# Nanobody edits against a Streptomyces MarR family transcriptional regulator

Target sequence: MLGEMVLNFMAAHPDEAFTATAISRSIERSSGAIANSLVTLAKRGTVRQVTDQPRRYQYVPAQDASSATAGN

Starting nanobody, numbered sequentially: QVQLVESGGGLVQAGGSLRLSCAASGFTGTAQMAWWYRQAPGKEREWVAAISLRFDMTWYADSVKGRFTISRDNAKNTVYLQMNSLKPEDTAVYYCNVLVRDSSGNRYDYWGQGTQVTVSA

Co-folded model of the target and the binder:
């Protein structure tokens, strides 16, 4: 629930990296709960941590299914 | 097989409006997100708008806020981009992108082939 909302927000801005606090301002949910969600999402490979101080996470794009057949 | 077909592009004068459509068919999973992107000649592809189909939340690039509206029609399996107050700098090929989650939880992105929008001064 919260994790999917966080993922959807980040997917909407796939070229940006976010702190939990920045996401909290945008979706109006607890930054502590969002930080926990980001750890879980990173373990699943759906986001990745891109900086450490502060921790920033970025959306990992899904597998591109529609253009895979162009393989010359 | 999944197909995304964009339509509604064309030539319009500055200040005019167009409505783009992205009709989706053939998918067996659940569509989670849809986006519109655009790419002008000689420029990198630029994100324009996004909609979460699960949560009915929408987001826009600053350059289009207040002028463009992303929406959906669940009955028609279609996502729209209403473009008002068009400017010459909106000239680009517009692409629809949809994220689908299958029954196993795997995520797949699908892309349409694009529709040309040209805004004359």
């Amino acid at each position: 629930m919260l994790g999917e909302m966080v993922l959807n927000f980040m997917a909407a801005h796939p070229d940006e990296a976010f702190t939990a606090t920045a996401i909290s301002r945008s979706i109006e949910r607890s930054s502590g709960a969002i930080a926990n969600s980001l750890v879980t999402l990173a373990k699943r490979g759906t986001v990745r941590q891109v900086t450490d101080q502060p921790r920033r996470y970025q959306y990992v794009p899904a597998q591109d299914a529609s253009s895979a057949t162009a393989g010359n | 097989q999944v197909q995304l077909v964009e339509s509604g592009g064309g030539l319009v004068q500055a200040g005019g409006s167009l409505r783009l459509s992205c009709a989706a068919s053939g998918f067996t999973g659940t569509a989670q997100m849809a986006w519109w992107y655009r790419q002008a000649p000689g420029k990198e592809r630029e994100w324009v708008a996004a909609i979460s189909l699960r949560f009915d939340m929408t987001w826009y690039a600053d350059s289009v806020k207040g002028r463009f509206t992303i929406s959906r029609d669940n009955a028609k399996n279609t996502v729209y981009l209403q473009m008002n107050s068009l400017k010459p700098e909106d000239t680009a090929v517009y692409y629809c992108n949809v994220l689908v989650r299958d029954s196993s939880g795997n995520r797949y992105d699908y892309w349409g082939q694009g529709t040309q929008v040209t805004v004359s001064a």

All structures and binding outcomes here are predictions from modeling, not measurements.

## S52V

Would S52V be a gain or a loss against the parent, the best design so far?

Prediction: A loss. The binder's Ser52, in CDR2, hydrogen-bonds to the target's helical Asn8. Valine lacks the hydroxyl, which may explain why this candidate has no reliable pose.

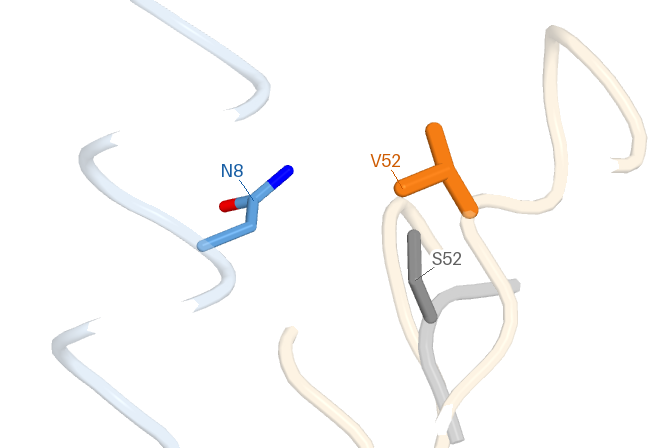
S52V near the target's Asn8, with the old side chain gray, the new one orange and target residues blue. Here and below, any dashes link polar atoms that lie close in one sampled model; the text counts only contacts that most of the models share.

## R54Q and R107K

My colleague thinks R54Q with R107K weakens binding. Is that so?

Prediction: Yes, it does. The binder's Arg54 (CDR2) forms a salt bridge with target Glu4, while its Arg107 (CDR3) hydrogen-bonds to target Tyr59 and the Val60 backbone. Glutamine is uncharged and lysine has fewer donors, so either could hurt. The candidate's placement is uncertain.

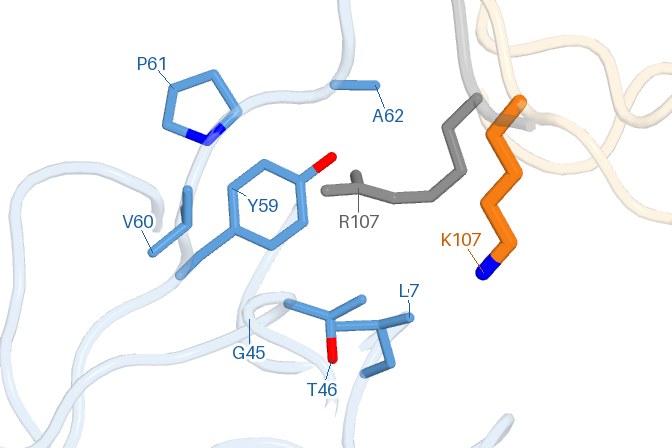
R107K near the target's Tyr59, Val60 and Ala62.

## R54P and Y108V

Is the binder improved by R54P with Y108V?

Prediction: It appears not; binding worsens. Proline removes the charge facing target Glu4, and valine replaces a CDR3 ring lying against target Gln63 and Ala65. No dependable pose emerges, and the two effects cannot be separated.

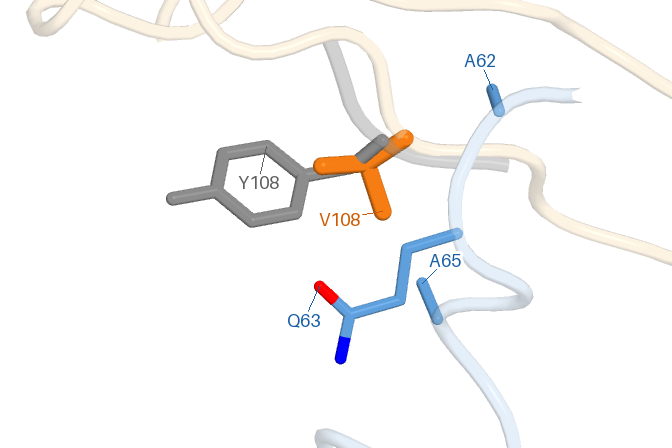
Y108V near the target's Gln63 and Ala65.

## Q32Y and V100F

Would Q32Y with V100F help or hurt binding?

Prediction: They hurt. The binder's Gln32 (CDR1) only grazes target Asn8, and its Val100 (CDR3) makes no lasting contact. These sparse contacts do not explain why the aromatic replacements leave the pose unsettled.

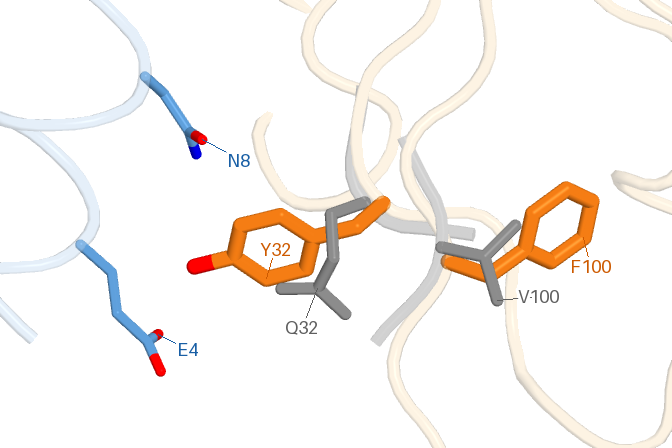
Q32Y and V100F, with the target's Glu4 and Asn8.

## L99M and Y108W

Does L99M with Y108W bind more poorly than the parent, as my colleague suspects?

Prediction: No, it binds more strongly. In CDR3, Met99 brushes target Tyr59 and Ala62 as leucine does, and Trp108 keeps tyrosine's contacts with target Gln63 and Ala65. The binder's Trp59 loses touch with target Asn8. The larger ring may cover the target loop better, but neither edit is isolated. Both carry forward.

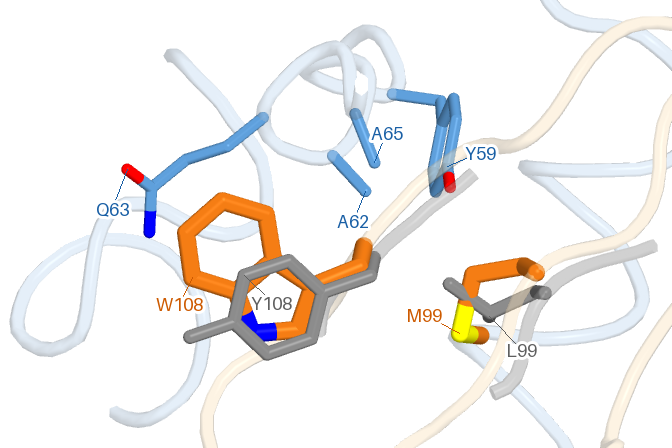
Y108W and L99M near the target's Tyr59, Ala62, Gln63 and Ala65.

## D109L and Y110R

Do D109L and Y110R improve the binder?

Prediction: It appears not; binding worsens sharply. The binder's Asp109 pairs backbone to backbone with target Gln63 and Ala65, and its Tyr110 rests on Ala65. Leucine removes a polar group and arginine replaces a ring with a charge. Either might disturb this CDR3 pairing, though no trustworthy pose shows how.

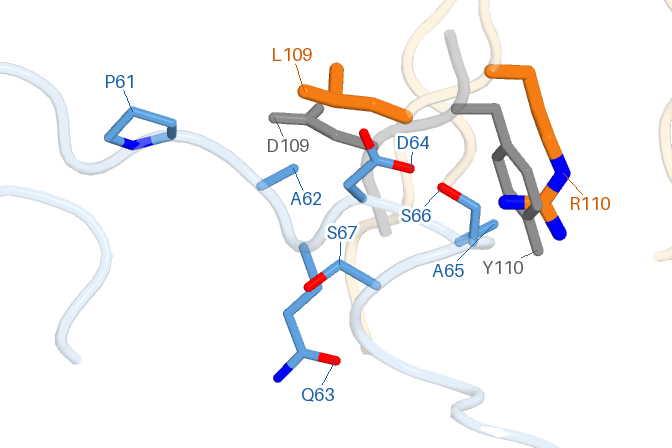
D109L and Y110R along the target's Pro61 to Ser67.

## W59L

Would W59L be a gain or a loss?

Prediction: A large loss. The binder's Trp59, in CDR2, covers target Phe9, Ala12 and His13. With its neighbors unchanged, the smaller leucine probably cannot fill that space, and the candidate finds no convincing pose.

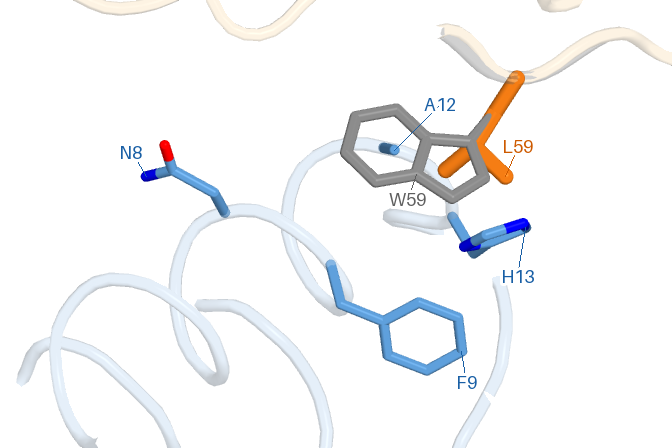
W59L laid onto the parent's pose, near the target's Asn8, Phe9, Ala12 and His13.

## A50G

My colleague expects A50G to weaken binding. Do you agree?

Prediction: Yes, by a wide margin. The methyl of the binder's Ala50, in CDR2, sits against target Ala12. Removing it alone may leave a gap beside the helix; the resulting pose is uncertain.

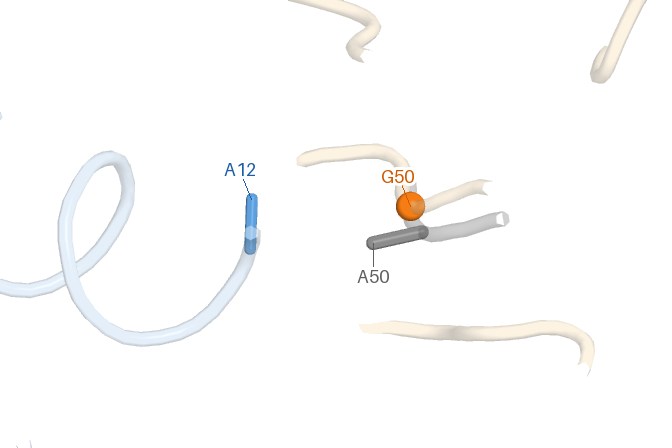
A50G near the target's Ala12.

## S52V with Met99 and Trp108

Is the current parent improved by S52V?

Prediction: It appears not; binding is far weaker. The binder's Ser52 still hydrogen-bonds to target Asn8, and valine again yields no reliable pose. This position seems to need a small polar group.

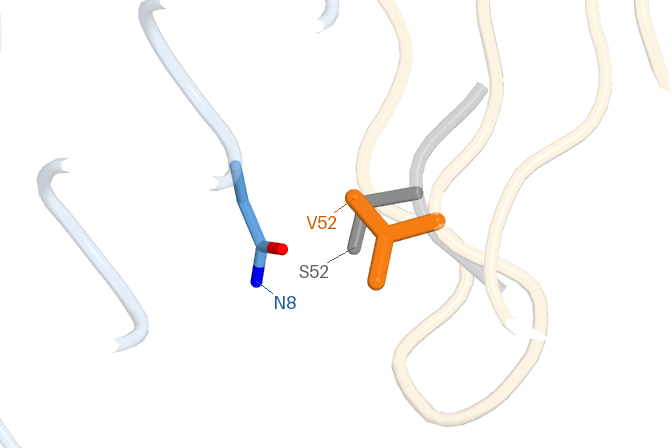
S52V near the target's Asn8.

## R107K

Is R107K alone a gain or a loss?

Prediction: A loss. The binder's Arg107 lies against target Thr46 and Ala62, hydrogen-bonds to Tyr59 and the Val60 backbone, and pairs main chains with Gln63. Lysine keeps the charge but not a dependable pose, suggesting that arginine's flat group of donors matters.

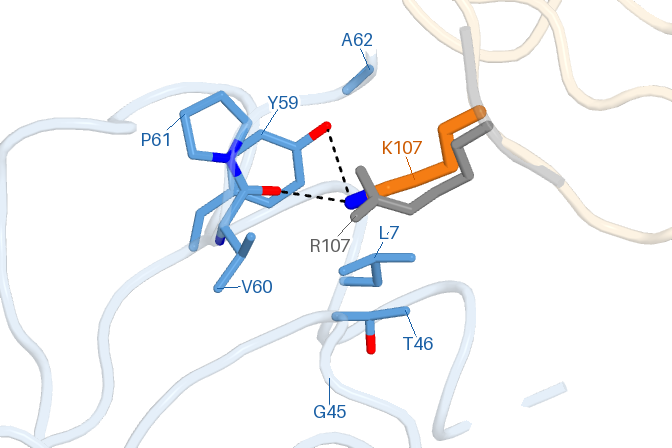
R107K near the target's Thr46, Tyr59, Val60 and Ala62.

## R107T

Is my colleague justified in thinking R107T binds more poorly?

Prediction: Yes, it is weaker. Threonine can hydrogen-bond but is probably too short to reach target Tyr59 and Val60 as arginine does. The model cannot place this candidate with confidence.

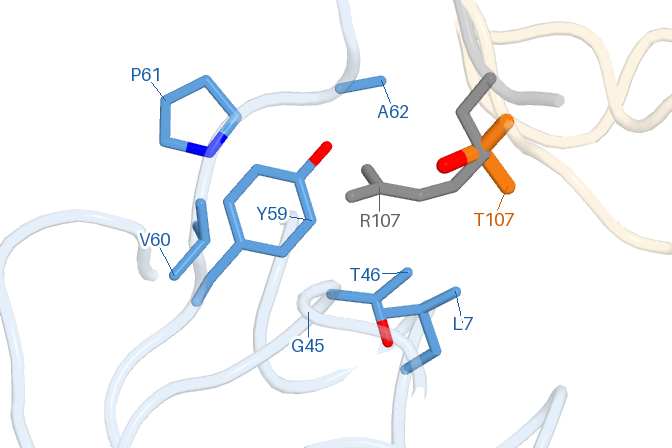
R107T near the target's Thr46, Tyr59, Val60 and Ala62.

## D109T

Does D109T improve the binder?

Prediction: It appears so. Like aspartate, the binder's Thr109 touches target Ala62 and pairs with the Gln63 and Ala65 backbone, so the contacts do not explain the gain. Threonine's preference for extended backbones may help, as may shedding a negative charge near target Asp64. The edit carries forward.

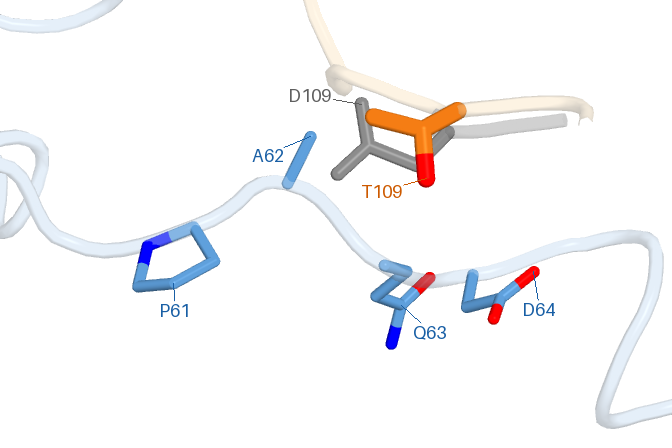
D109T near the target's Ala62, Gln63 and Asp64.

## R107W and W108V

Would R107W with W108V be a gain or a loss?

Prediction: A large loss. The binder's Trp107 loses arginine's hydrogen bonds and merely skims the target, while Val108 retains target Ala65 but loses Gln63. The binder gains an Arg54 salt bridge to target Glu4 and Met99 packing on target Ala62, apparently too little to compensate.

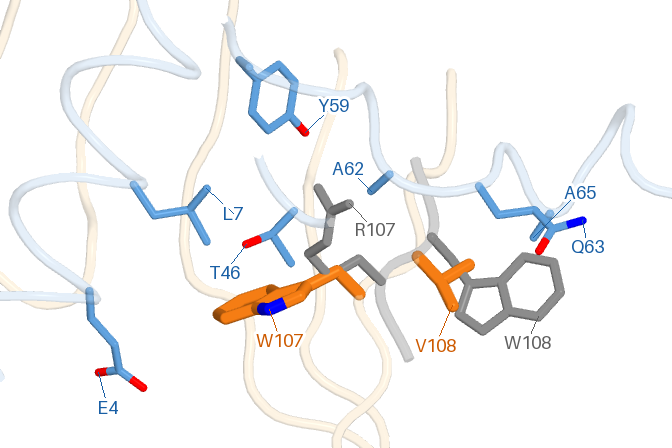
R107W and W108V near the target's Thr46, Tyr59, Ala62, Gln63 and Ala65.

## A50G and W59L

My colleague thinks A50G with W59L binds more poorly than the parent. What is your opinion?

Prediction: No, it binds far more strongly, although each edit alone is a large loss in an earlier parent. The pose shifts. The binder's Leu59 meets target Met5, Asn8, Phe9 and Ile27, in place of tryptophan's Phe9, Ala12 and His13. Its Gly50 leaves target Ala12 and just brushes Asn8.

In CDR1, Gln32 gains a hydrogen bond to target Glu4, Met33 moves from target Ala11 and Ala12 to Glu4 and Leu7, and Trp35 loses its bond to the target's Ala11 backbone. Shrinking both side chains together plausibly lets the helix settle into a new position. Both edits carry forward.

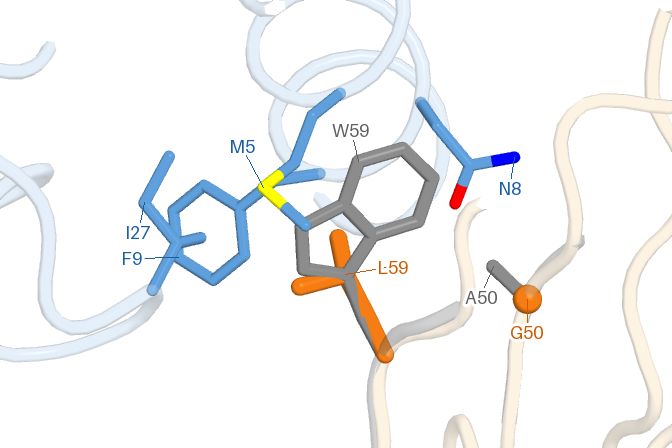
W59L and A50G, with the old binder laid onto the new pose, near the target's Met5, Asn8, Phe9 and Ile27.

## F55N and T109N

Is the binder improved by F55N with T109N?

Prediction: It appears not; binding worsens. In CDR2, Phe55 lies against target Met1 and Glu4, which the smaller asparagine hardly reaches. The binder's Asn109 keeps the backbone pairing but loses threonine's contact with target Asp64, and Gln32 loses its bond to target Glu4. Either edit could be responsible.

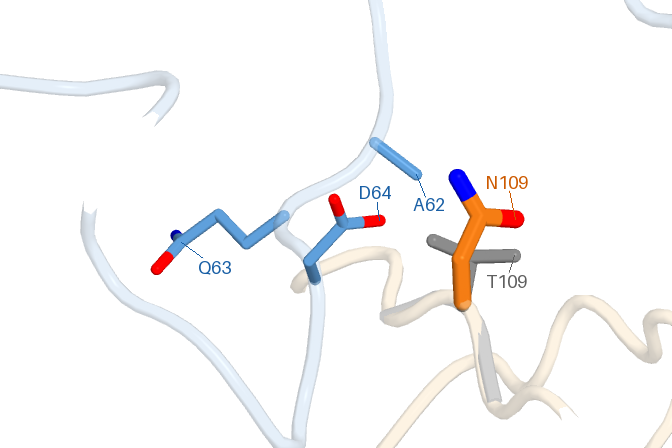
T109N near the target's Ala62, Gln63 and Asp64.

## Q32Y and G50A

Would Q32Y with G50A be a gain or a loss?

Prediction: A large loss. The binder's Tyr32 touches target Glu4 without glutamine's hydrogen bond. Its Ala50 grazes target Asn8 as glycine does, but Leu59 loses contact with that residue. The restored methyl may obstruct the shifted helix, though the lost bond could also be responsible.

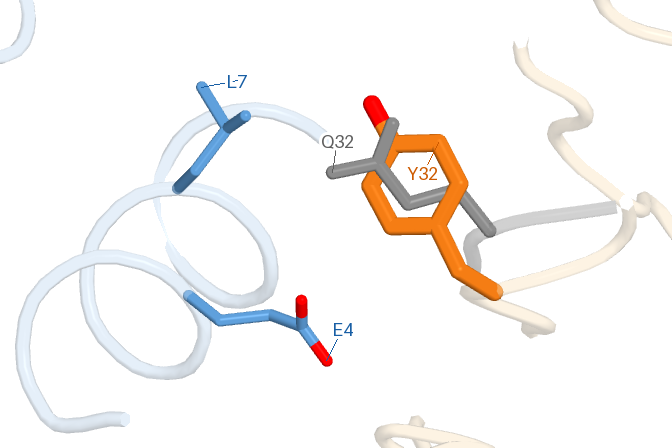
Q32Y near the target's Glu4 and Leu7.

## The resulting design

The best design carries A50G, W59L, L99M, Y108W and D109T. It has a confidently modeled interface and is predicted to bind far better than the start.

Its sequence: QVQLVESGGGLVQAGGSLRLSCAASGFTGTAQMAWWYRQAPGKEREWVAGISLRFDMTLYADSVKGRFTISRDNAKNTVYLQMNSLKPEDTAVYYCNVMVRDSSGNRWTYWGQGTQVTVSA

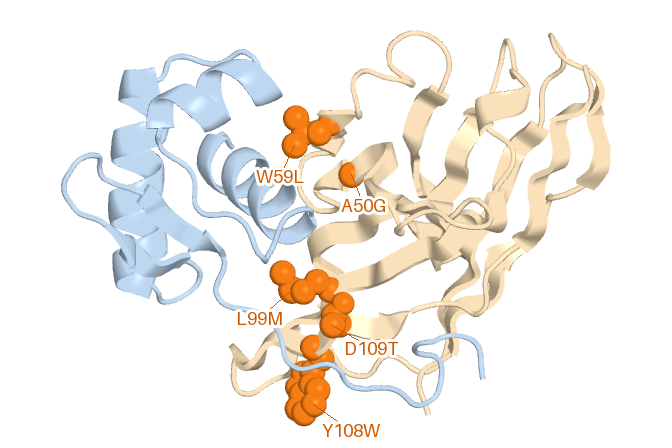
The final complex, with the target pale blue, the binder pale orange and changed side chains as orange spheres.

## What this target wants

Along the target's first helix, the predictions favor polar partners for Glu4, supplied by binder Gln32, Ser52 and Arg54, and for Asn8, supplied by binder Trp35 and the Ile51 backbone. The binder's Met33, Trp47, Phe55, Met57 and Leu59 provide hydrophobic cover, and its Lys65 forms a salt bridge with target Glu28. Glycine at binder position 50 and leucine at 59 are favored only as a pair.

Along the target's Tyr59 to Ala65, the predictions favor arginine at binder position 107 for its hydrogen bonds and threonine at 109 within the backbone pairing. The favored designs have aromatic rings at 108 and 110, though neither position is tested alone.

The predictions argue against valine at binder position 52, against replacing Arg107 even with lysine, and against shrinking 50 or 59 separately. Tyrosine at 32, valine at 108 and replacements for Arg54 or Phe55 also look unfavorable, but that evidence comes only from paired edits.